Binding the YegJ family protein of Labrys monachus

The surface covered by this 75-residue minibinder lay on a YegJ family protein from Labrys monachus, possibly a single domain of it. It comprised an exposed strand edge, a patch between helices and several loops.

Target sequence: MKRGHAILTGLAVLWLAAAQGPGAANARHVPRSAEEGGIDVVAPDDPEMLAAISEARHRLAEFVAVLDGRTEDVSSLAVKIPIVDGDNTEYLWVNELSHDGDVFVGTVANDPVVVGNVVLGQRISFGKEQISDWHYVKNGRMRGSFTTCVELSRENPDEARALKLEIGLTCDEGT

Starting binder: SIEDKLLKNEELLEILNDLASKYKKVVVELQPAKVDGQDYYMYKINAFGRKDGASSGSPGQPDEQVTFFVPADDQ

The two are predicted to dock like this:
């Protein structure tokens, strides 16, 4: 029996408010730009996201060195990998990591939404080449998360830098 | 355009407006998905930077996440 991630079109509406009456559409405000509402949209195959994945892979040796030699001041070590199930691909974070050479083992750390071949908390094995992003926390700040760093940097650089600092994300762009 | 798709879905707009009222940054990742033979656009929404000044609990993590599905032929 296929485990249903029920596609609940409009489920978030049930949590926030039920159906809107006819007059609500006439009164609503539409965000005009990311500057006004702080909303940023990332399209499929975004070139900056692809570049972030490439950078994460290029610098993966840093993560592996931290994983192998980690001290008590390092935490939240995780990698992001693509899980493929039929026509769907879902990027999931995996933690509780160990490896032997290029073969990694870890625990699925996100509840899958569209793939059904893994579940939250499942131990899985994967190749080093499948890693598309990584992060760890040291001294209260997150290192890595190259894809999140791109997402937060898509507008005014000074505002992006301030937000990254506020949320504890270094993005490792020249320290 | 993606912005045109957003403007056509009132439920999605209400979610985005609510998040934008509470957070400094809202990031919307759009990807296609196929569930039970039907095509959808999956909107993965992450919100960062509470406007009320409260601290985030975990470094580098969004303060709120919402996933919303729209049938692809309705956009």
């Amino acid at each position: 029996m296929k485990r249903g991630h029920a596609i609940l079109t409009g489920l978030a509406v049930l949590w926030l408010a039920a159906a809107q009456g006819p007059g609500a559409a006439n009164a609503r405000h539409v965000p005009r730009s990311a500057e006004e509402g702080g909303i940023d949209v990332v399209a499929p195959d975004d070139p900056e996201m692809l570049a972030a994945i490439s950078e994460a892979r290029h610098r993966l040796a840093e993560f592996v060195a931290v994983l192998d030699g980690r001290t008590e001041d390092v935490s939240s070590l995780a990698v992001k990998i693509p899980i493929v199930d039929g026509d769907n691909t879902e990027y999931l974070w995996v933690n509780e990591l160990s490896h032997d050479g290029d073969v990694f083992v870890g625990t699925v750390a996100n509840d899958p939404v569209v793939v059904g071949n893994v579940v939250l908390g499942q131990r899985i094995s994967f190749g080093k080449e499948q890693i598309s992003d990584w992060h760890y926390v040291k001294n209260g700040r997150m290192r890595g998360s190259f894809t999140t760093c791109v997402e937060l940097s898509r507008e005014n650089p000074d505002e992006a830098r301030a937000l990254k600092l506020e949320i504890g994300l270094t993005c490792d762009e020249g320290t | 355009s993606i912005e045109d798709k957003l403007l056509k879905n009132e439920e999605l707009l209400e979610i985005l407006n609510d998040l934008a009222s509470k957070y400094k940054k809202v990031v919307v990742e759009l990807q296609p998905a196929k569930v039970d033979g039907q095509d959808y656009y999956m909107y993965k929404i992450n919100a960062f930077g509470r406007k009320d000044g409260a601290s985030s609990g975990s470094p580098g993590q969004p303060d709120e996440q919402v996933t919303f599905f729209v049938p692809a032929d309705d956009q």

Every structure here was a computer model, and every effect on binding was predicted from those models, not measured. Each variant was compared with its parent, the best design up to that point. The changed residues were always the binder's, and the residues they touched were the target's.

Variant 1. We begin with valine 26 to phenylalanine and lysine 34 to proline, both in the first strand. Val26 made backbone hydrogen bonds with the target's Gly38 and Asp40 and rested on Ile39, while Lys34 lay against Asp87 and bonded through its backbone to Asn88. Predicted affinity was far lower, and the parent stayed. No reliable pose emerged. Phenylalanine may have been too bulky, and proline cannot donate a backbone hydrogen bond, but neither change was tested alone.

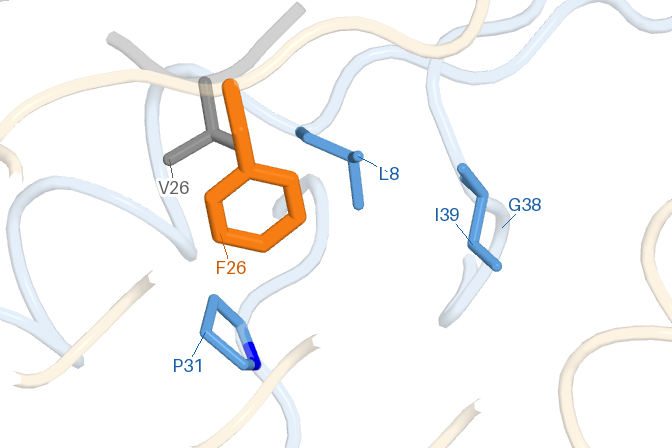
Valine 26 to phenylalanine near the target's Pro31, Gly38 and Ile39, with the old side chain gray, the new one orange and target residues blue. Dashes in these pictures mark polar contacts in a single prediction; the text goes by what most predictions agree on, which may be fewer bonds.

Variant 2. Next came serine 21 to lysine and leucine 30 to isoleucine. Ser21, in the helix, had no lasting target contact; Leu30 paired backbones with Val42 and leaned on Pro44. Predicted binding was improved, and this became the parent. In a shifted pose, Lys21 remained free, while Ile30 kept the pairing and packed against Val41. Isoleucine's preference for strands might have helped, though credit belonged to the pair.

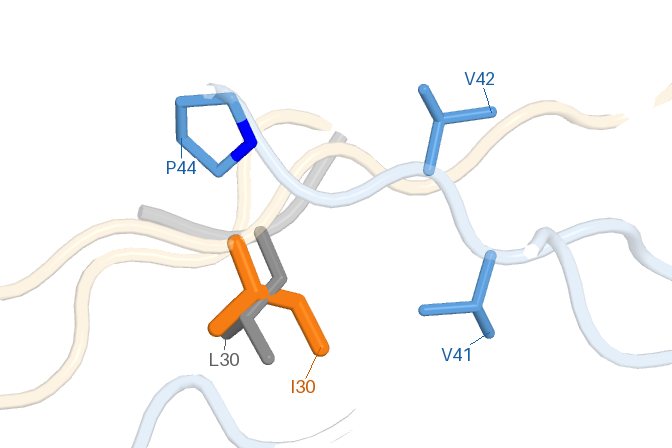
Leucine 30 to isoleucine beside the target's Val41, Val42 and Pro44.

Variant 3. In the third strand, threonine 67 to valine replaced a residue that only grazed the target, including Val113. Predicted affinity was lower, so the change was dropped. Val67 packed against Val113, but the binder moved, its Lys24 losing packing with the target's Glu166 and its Pro59 with Val137. Those losses perhaps outweighed the local gain.

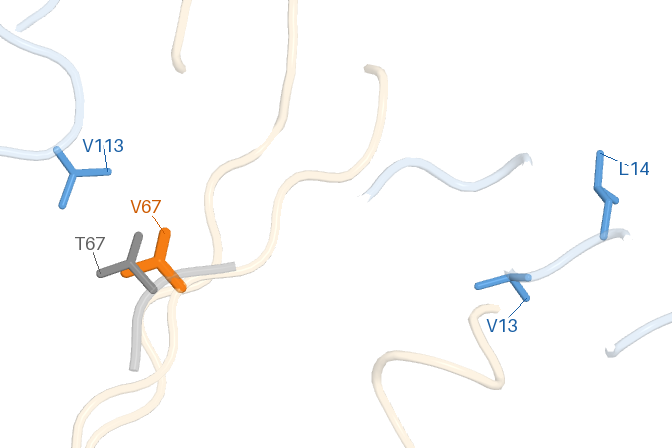
Threonine 67 to valine with the target's Val13, Leu14 and Val113.

Variant 4. Phenylalanine 48 to leucine altered a second-strand residue nestled against the target's helical Thr148, Leu152, Leu163 and Ile167. Predicted binding was sharply reduced, and the parent stood. The binder could no longer be placed with confidence. Leucine is also hydrophobic, so this patch probably needed the ring's size and shape.

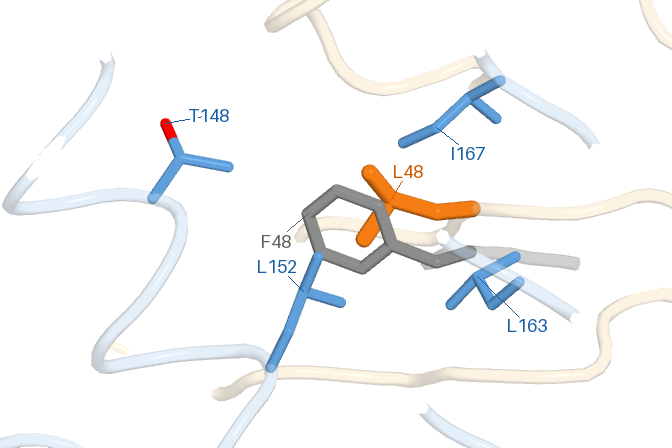
Phenylalanine 48 to leucine among the target's Thr148, Leu152, Leu163 and Ile167.

Variant 5. Glutamate 11 to tyrosine, in the helix, accompanied aspartate 63 to serine, in the third strand. The old residues merely brushed Gly4 and Thr9, respectively. With predicted binding essentially unchanged, neither was kept. The pose moved, but neither replacement found a steady partner, suggesting peripheral positions.

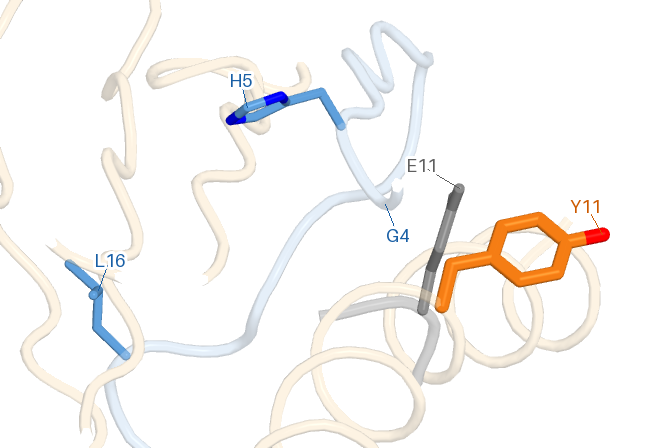
Glutamate 11 to tyrosine near the target's Gly4, His5 and Leu16.

Variant 6. Asparagine 9 to aspartate put a negative charge on a helix position that scarcely reached Ala18. Predicted affinity was higher, giving a new parent. Asp9 only skimmed His29 and Pro31, but the pose shifted and the binder's Leu13 settled onto the target's Pro31. The benefit may have come from that repositioning.

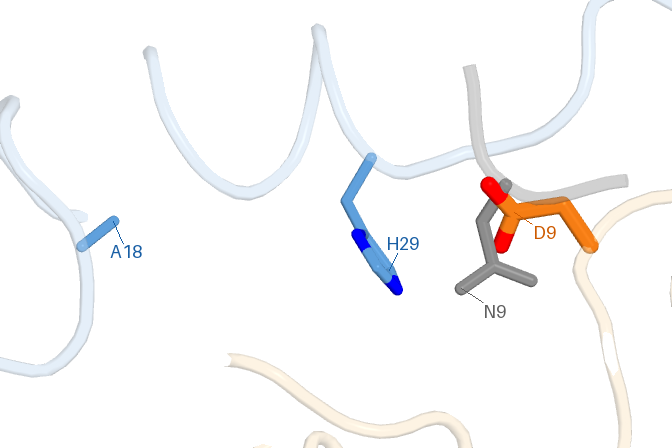
Asparagine 9 to aspartate with the target's Ala18 and His29.

Variant 7. Here tyrosine 43 to threonine was combined with serine 58 to methionine. Tyr43, in the second strand, packed against and hydrogen-bonded to His29; Ser58, in a loop, grazed Ile167. Predicted affinity stayed about level, and the parent was retained. Thr43 had no stable contact and Met58 hardly reached Ser76. In the altered pose, new packing on the target's Val41 and Pro44 may have offset the losses.

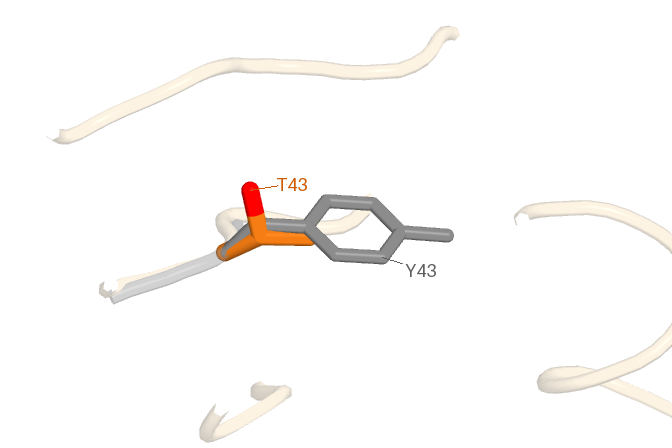
Tyrosine 43 to threonine, with the old binder overlaid on the new pose and no target residue near enough to draw.

Variant 8. Leucine 12 to phenylalanine came with lysine 34 to histidine. Leu12, in the helix, rested on Pro31, and Lys34 still held Asp87 and Asn88. Predicted binding was greatly reduced, and both were discarded. His34 preserved the lysine's contacts, whereas Phe12 lost Pro31 and the binder shifted, pulling its Ala20 off the target's Ile39. That cast suspicion on position 12 without isolating it.

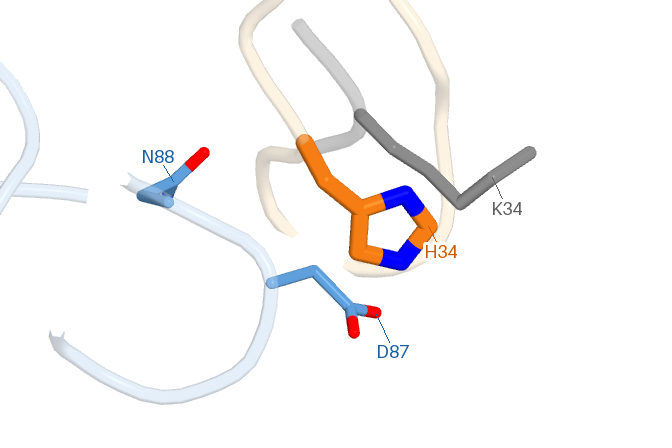
Lysine 34 to histidine by the target's Asp87 and Asn88, with the old binder overlaid on the new pose.

Variant 9. Leucine 12 to glutamate changed the residue on Pro31 by itself. The parent stayed, as predicted affinity was much lower. Glu12 held no steady contact, and in the shifted pose the binder's Leu13 also left the target's Pro31. A charged side chain was presumably a poor substitute against proline's nonpolar ring.

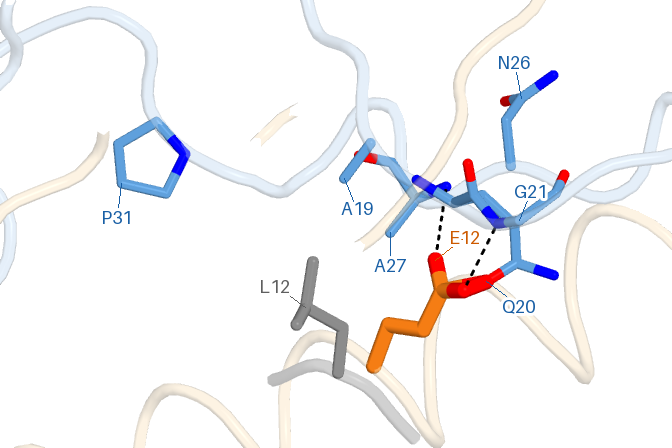
Leucine 12 to glutamate near the target's Asn26, Ala27 and Pro31.

Variant 10. Arginine 50 to aspartate reversed the charge of a loop residue in slight contact with Glu166. Predicted binding was heavily reduced, and arginine remained. Asp50 had no regular partner, and the displaced binder lost packing on the target's His29 and Gly140. Repulsion from Glu166 was plausible, although so faint an original contact hardly explained the size of the effect.

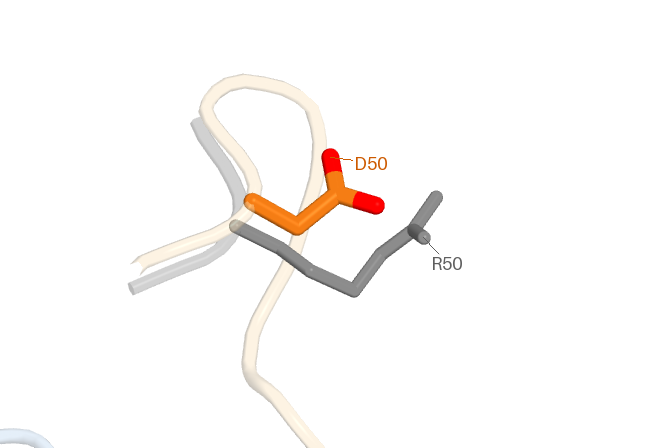
Arginine 50 to aspartate, with no target residue near enough to draw.

Variant 11. Alanine 20 to arginine enlarged a helix residue that sat against Ile39. Predicted affinity came out lower, leaving the parent in place. Arg20 only brushed Gly37, Gly38 and Ile39, and the pose moved, trading several contacts. This close approach probably suited a small nonpolar side chain better.

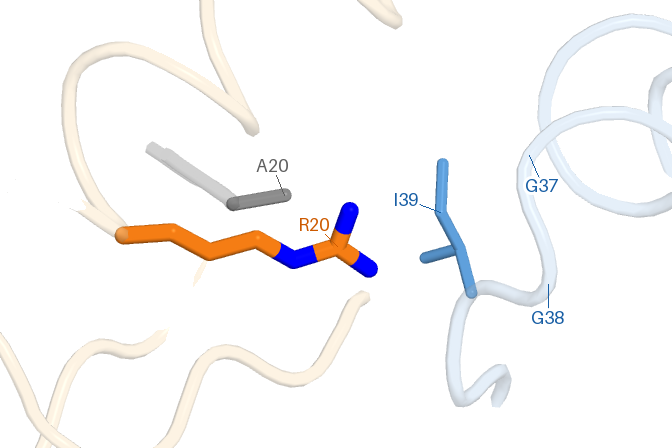
Alanine 20 to arginine beside the target's Gly37, Gly38 and Ile39.

Variant 12. Lysine 25 to arginine was paired with phenylalanine 69 to tyrosine. Lys25, in the first strand, formed salt bridges with Asp40 and Glu155 and lay along Leu152 and Leu163; Phe69, in the third, covered Val113 and Val114. Predicted binding was reduced, and neither change survived. Arg25 kept the leucines and bonded to Leu152's backbone but lost the salt bridges, while Tyr69 stayed on the valines. Either the missing bridges or the added hydroxyl could have been responsible.

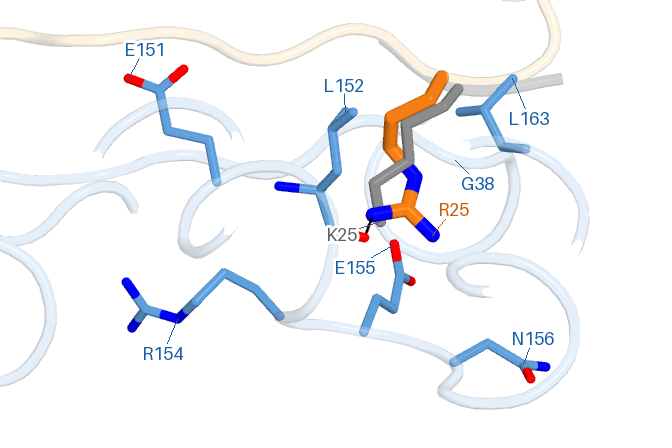
Lysine 25 to arginine near the target's Leu152, Glu155 and Leu163.

Variant 13. Leucine 12 to proline returned to the helix residue resting on Pro31. Predicted affinity was lower, and leucine was kept. The new proline made no lasting contact, and the binder's Ile30 lost its hold on the target's Val41 and Val42. Proline can distort a helix, but all the replacements here lost Pro31, suggesting that leucine's fit mattered.

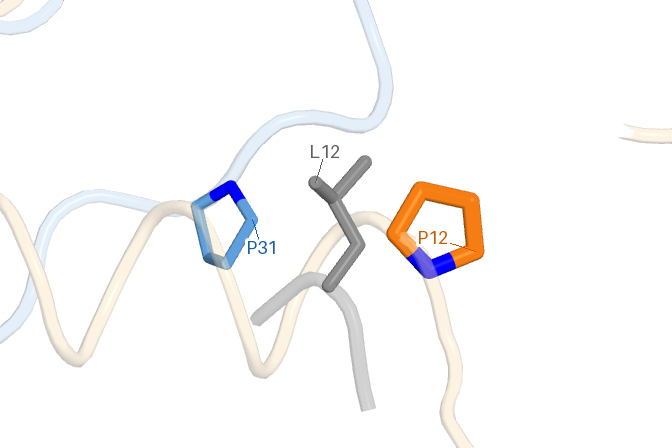
Leucine 12 to proline with the target's Pro31.

Variant 14. Valine 28 to tyrosine altered a first-strand residue that paired backbones with Asp40 and Val42 and touched Val41. Predicted binding was about the same, so valine stayed. Tyr28 kept those interactions and added packing on Pro31, Ile39 and Asp40, but the binder's Ile30 lost its backbone bond to the target's Val42. Gain and loss may have cancelled.

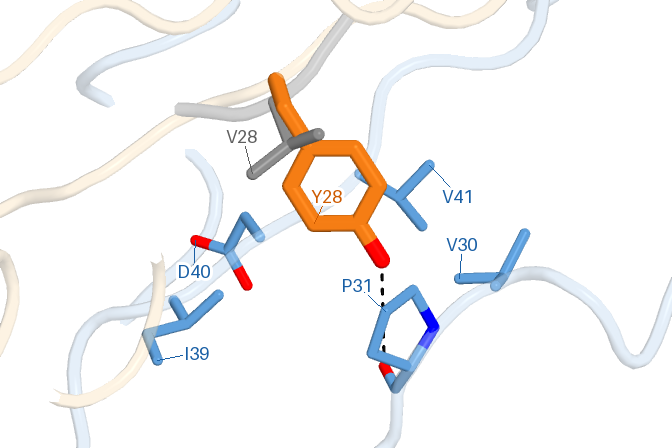
Valine 28 to tyrosine among the target's Pro31, Ile39, Asp40 and Val41.

Variant 15. Further along that strand, valine 35 to tryptophan replaced a residue just within reach of Val114. Predicted affinity hardly moved, and the parent continued. Trp35 likewise only grazed Val114, so its extra bulk apparently went unused.

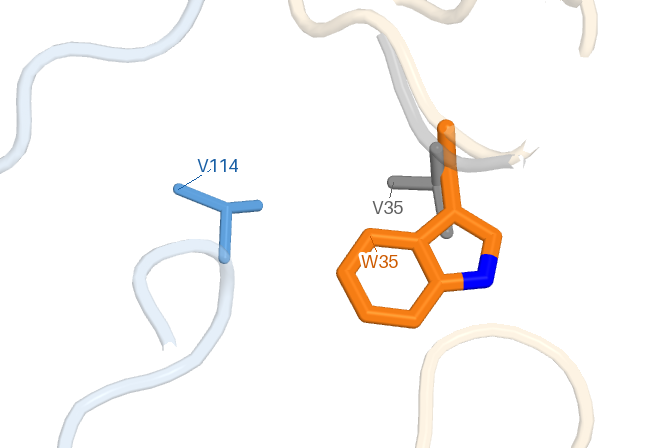
Valine 35 to tryptophan near the target's Val114.

Variant 16. Leucine 13 to isoleucine reshaped a helix residue lying on Pro31 and Ser33. Predicted binding was effectively unchanged, and the change was left behind. Ile13 gave up Ser33 but kept Pro31, which either hydrophobic shape seemed able to cover.

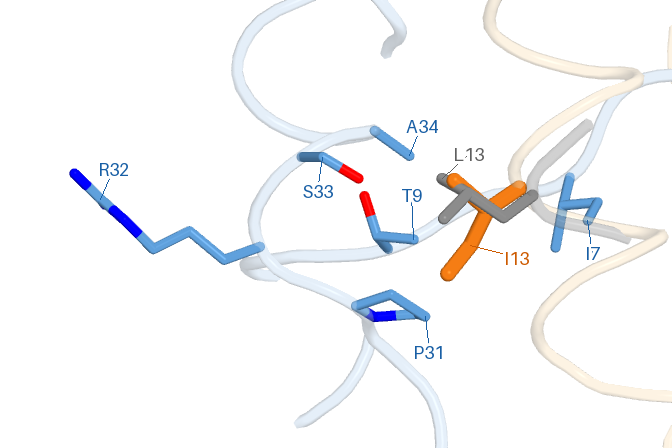
Leucine 13 to isoleucine by the target's Pro31, Arg32 and Ser33.

Variant 17. Phenylalanine 69 to leucine removed the ring covering Val113 and Val114. Predicted affinity was higher, and the change was adopted. Leu69 held both valines, while the binder's Ile30, Ala33 and Met42 gained packing on the target's Arg28, Val114 and Glu90, respectively. A smaller side chain may have let its neighbors sit closer.

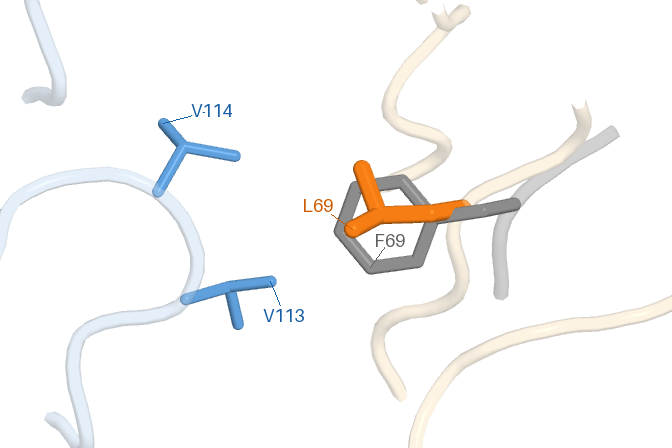
Phenylalanine 69 to leucine against the target's Val113 and Val114.

That variant was the best overall, carrying Asp9, Lys21, Ile30 and Leu69. Its predicted affinity was far higher than the starting binder's, and its interface was modelled with confidence. By then, the binder's Asp9 formed a salt bridge with the target's Arg28.

Final binder: SIEDKLLKDEELLEILNDLAKKYKKVVVEIQPAKVDGQDYYMYKINAFGRKDGASSGSPGQPDEQVTFLVPADDQ

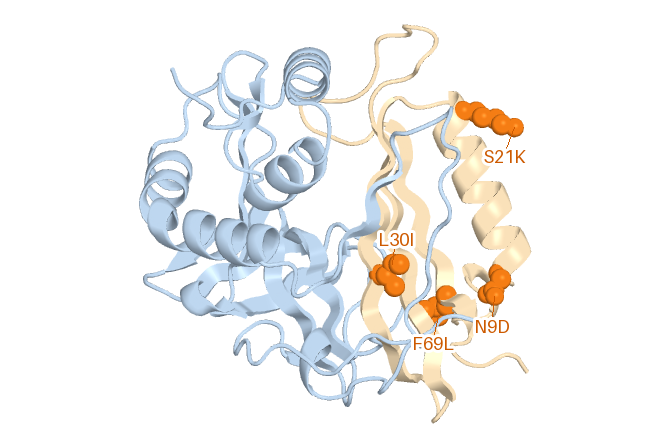
The final complex, with the target pale blue, the binder pale orange and side chains that differ from the start as orange spheres.

So what did this target want? The predictions favored a binder strand paired through positions 26, 28 and 30 with the backbone of the target's Gly38, Asp40 and Val42, using beta-branched side chains, though tyrosine was tolerated at 28. They favored an aromatic ring at binder position 48 for the helical patch, but the smaller leucine at 69 for the target's Val113 and Val114. On the binder's helix, they preferred aspartate at 9, leucine at 12 and leucine or isoleucine at 13 over the target's Pro31, and a small residue at 20 against Ile39.

Near the target's acidic Asp40, Glu155 and Glu166, the models supported keeping the binder's Arg50 and, less certainly, Lys25. They argued against shrinking position 48, placing a negative charge at 12 or 50, crowding position 20, putting proline at 12 or swapping threonine 67 for valine. Added hydrophobic bulk at the fringe brought no predicted benefit.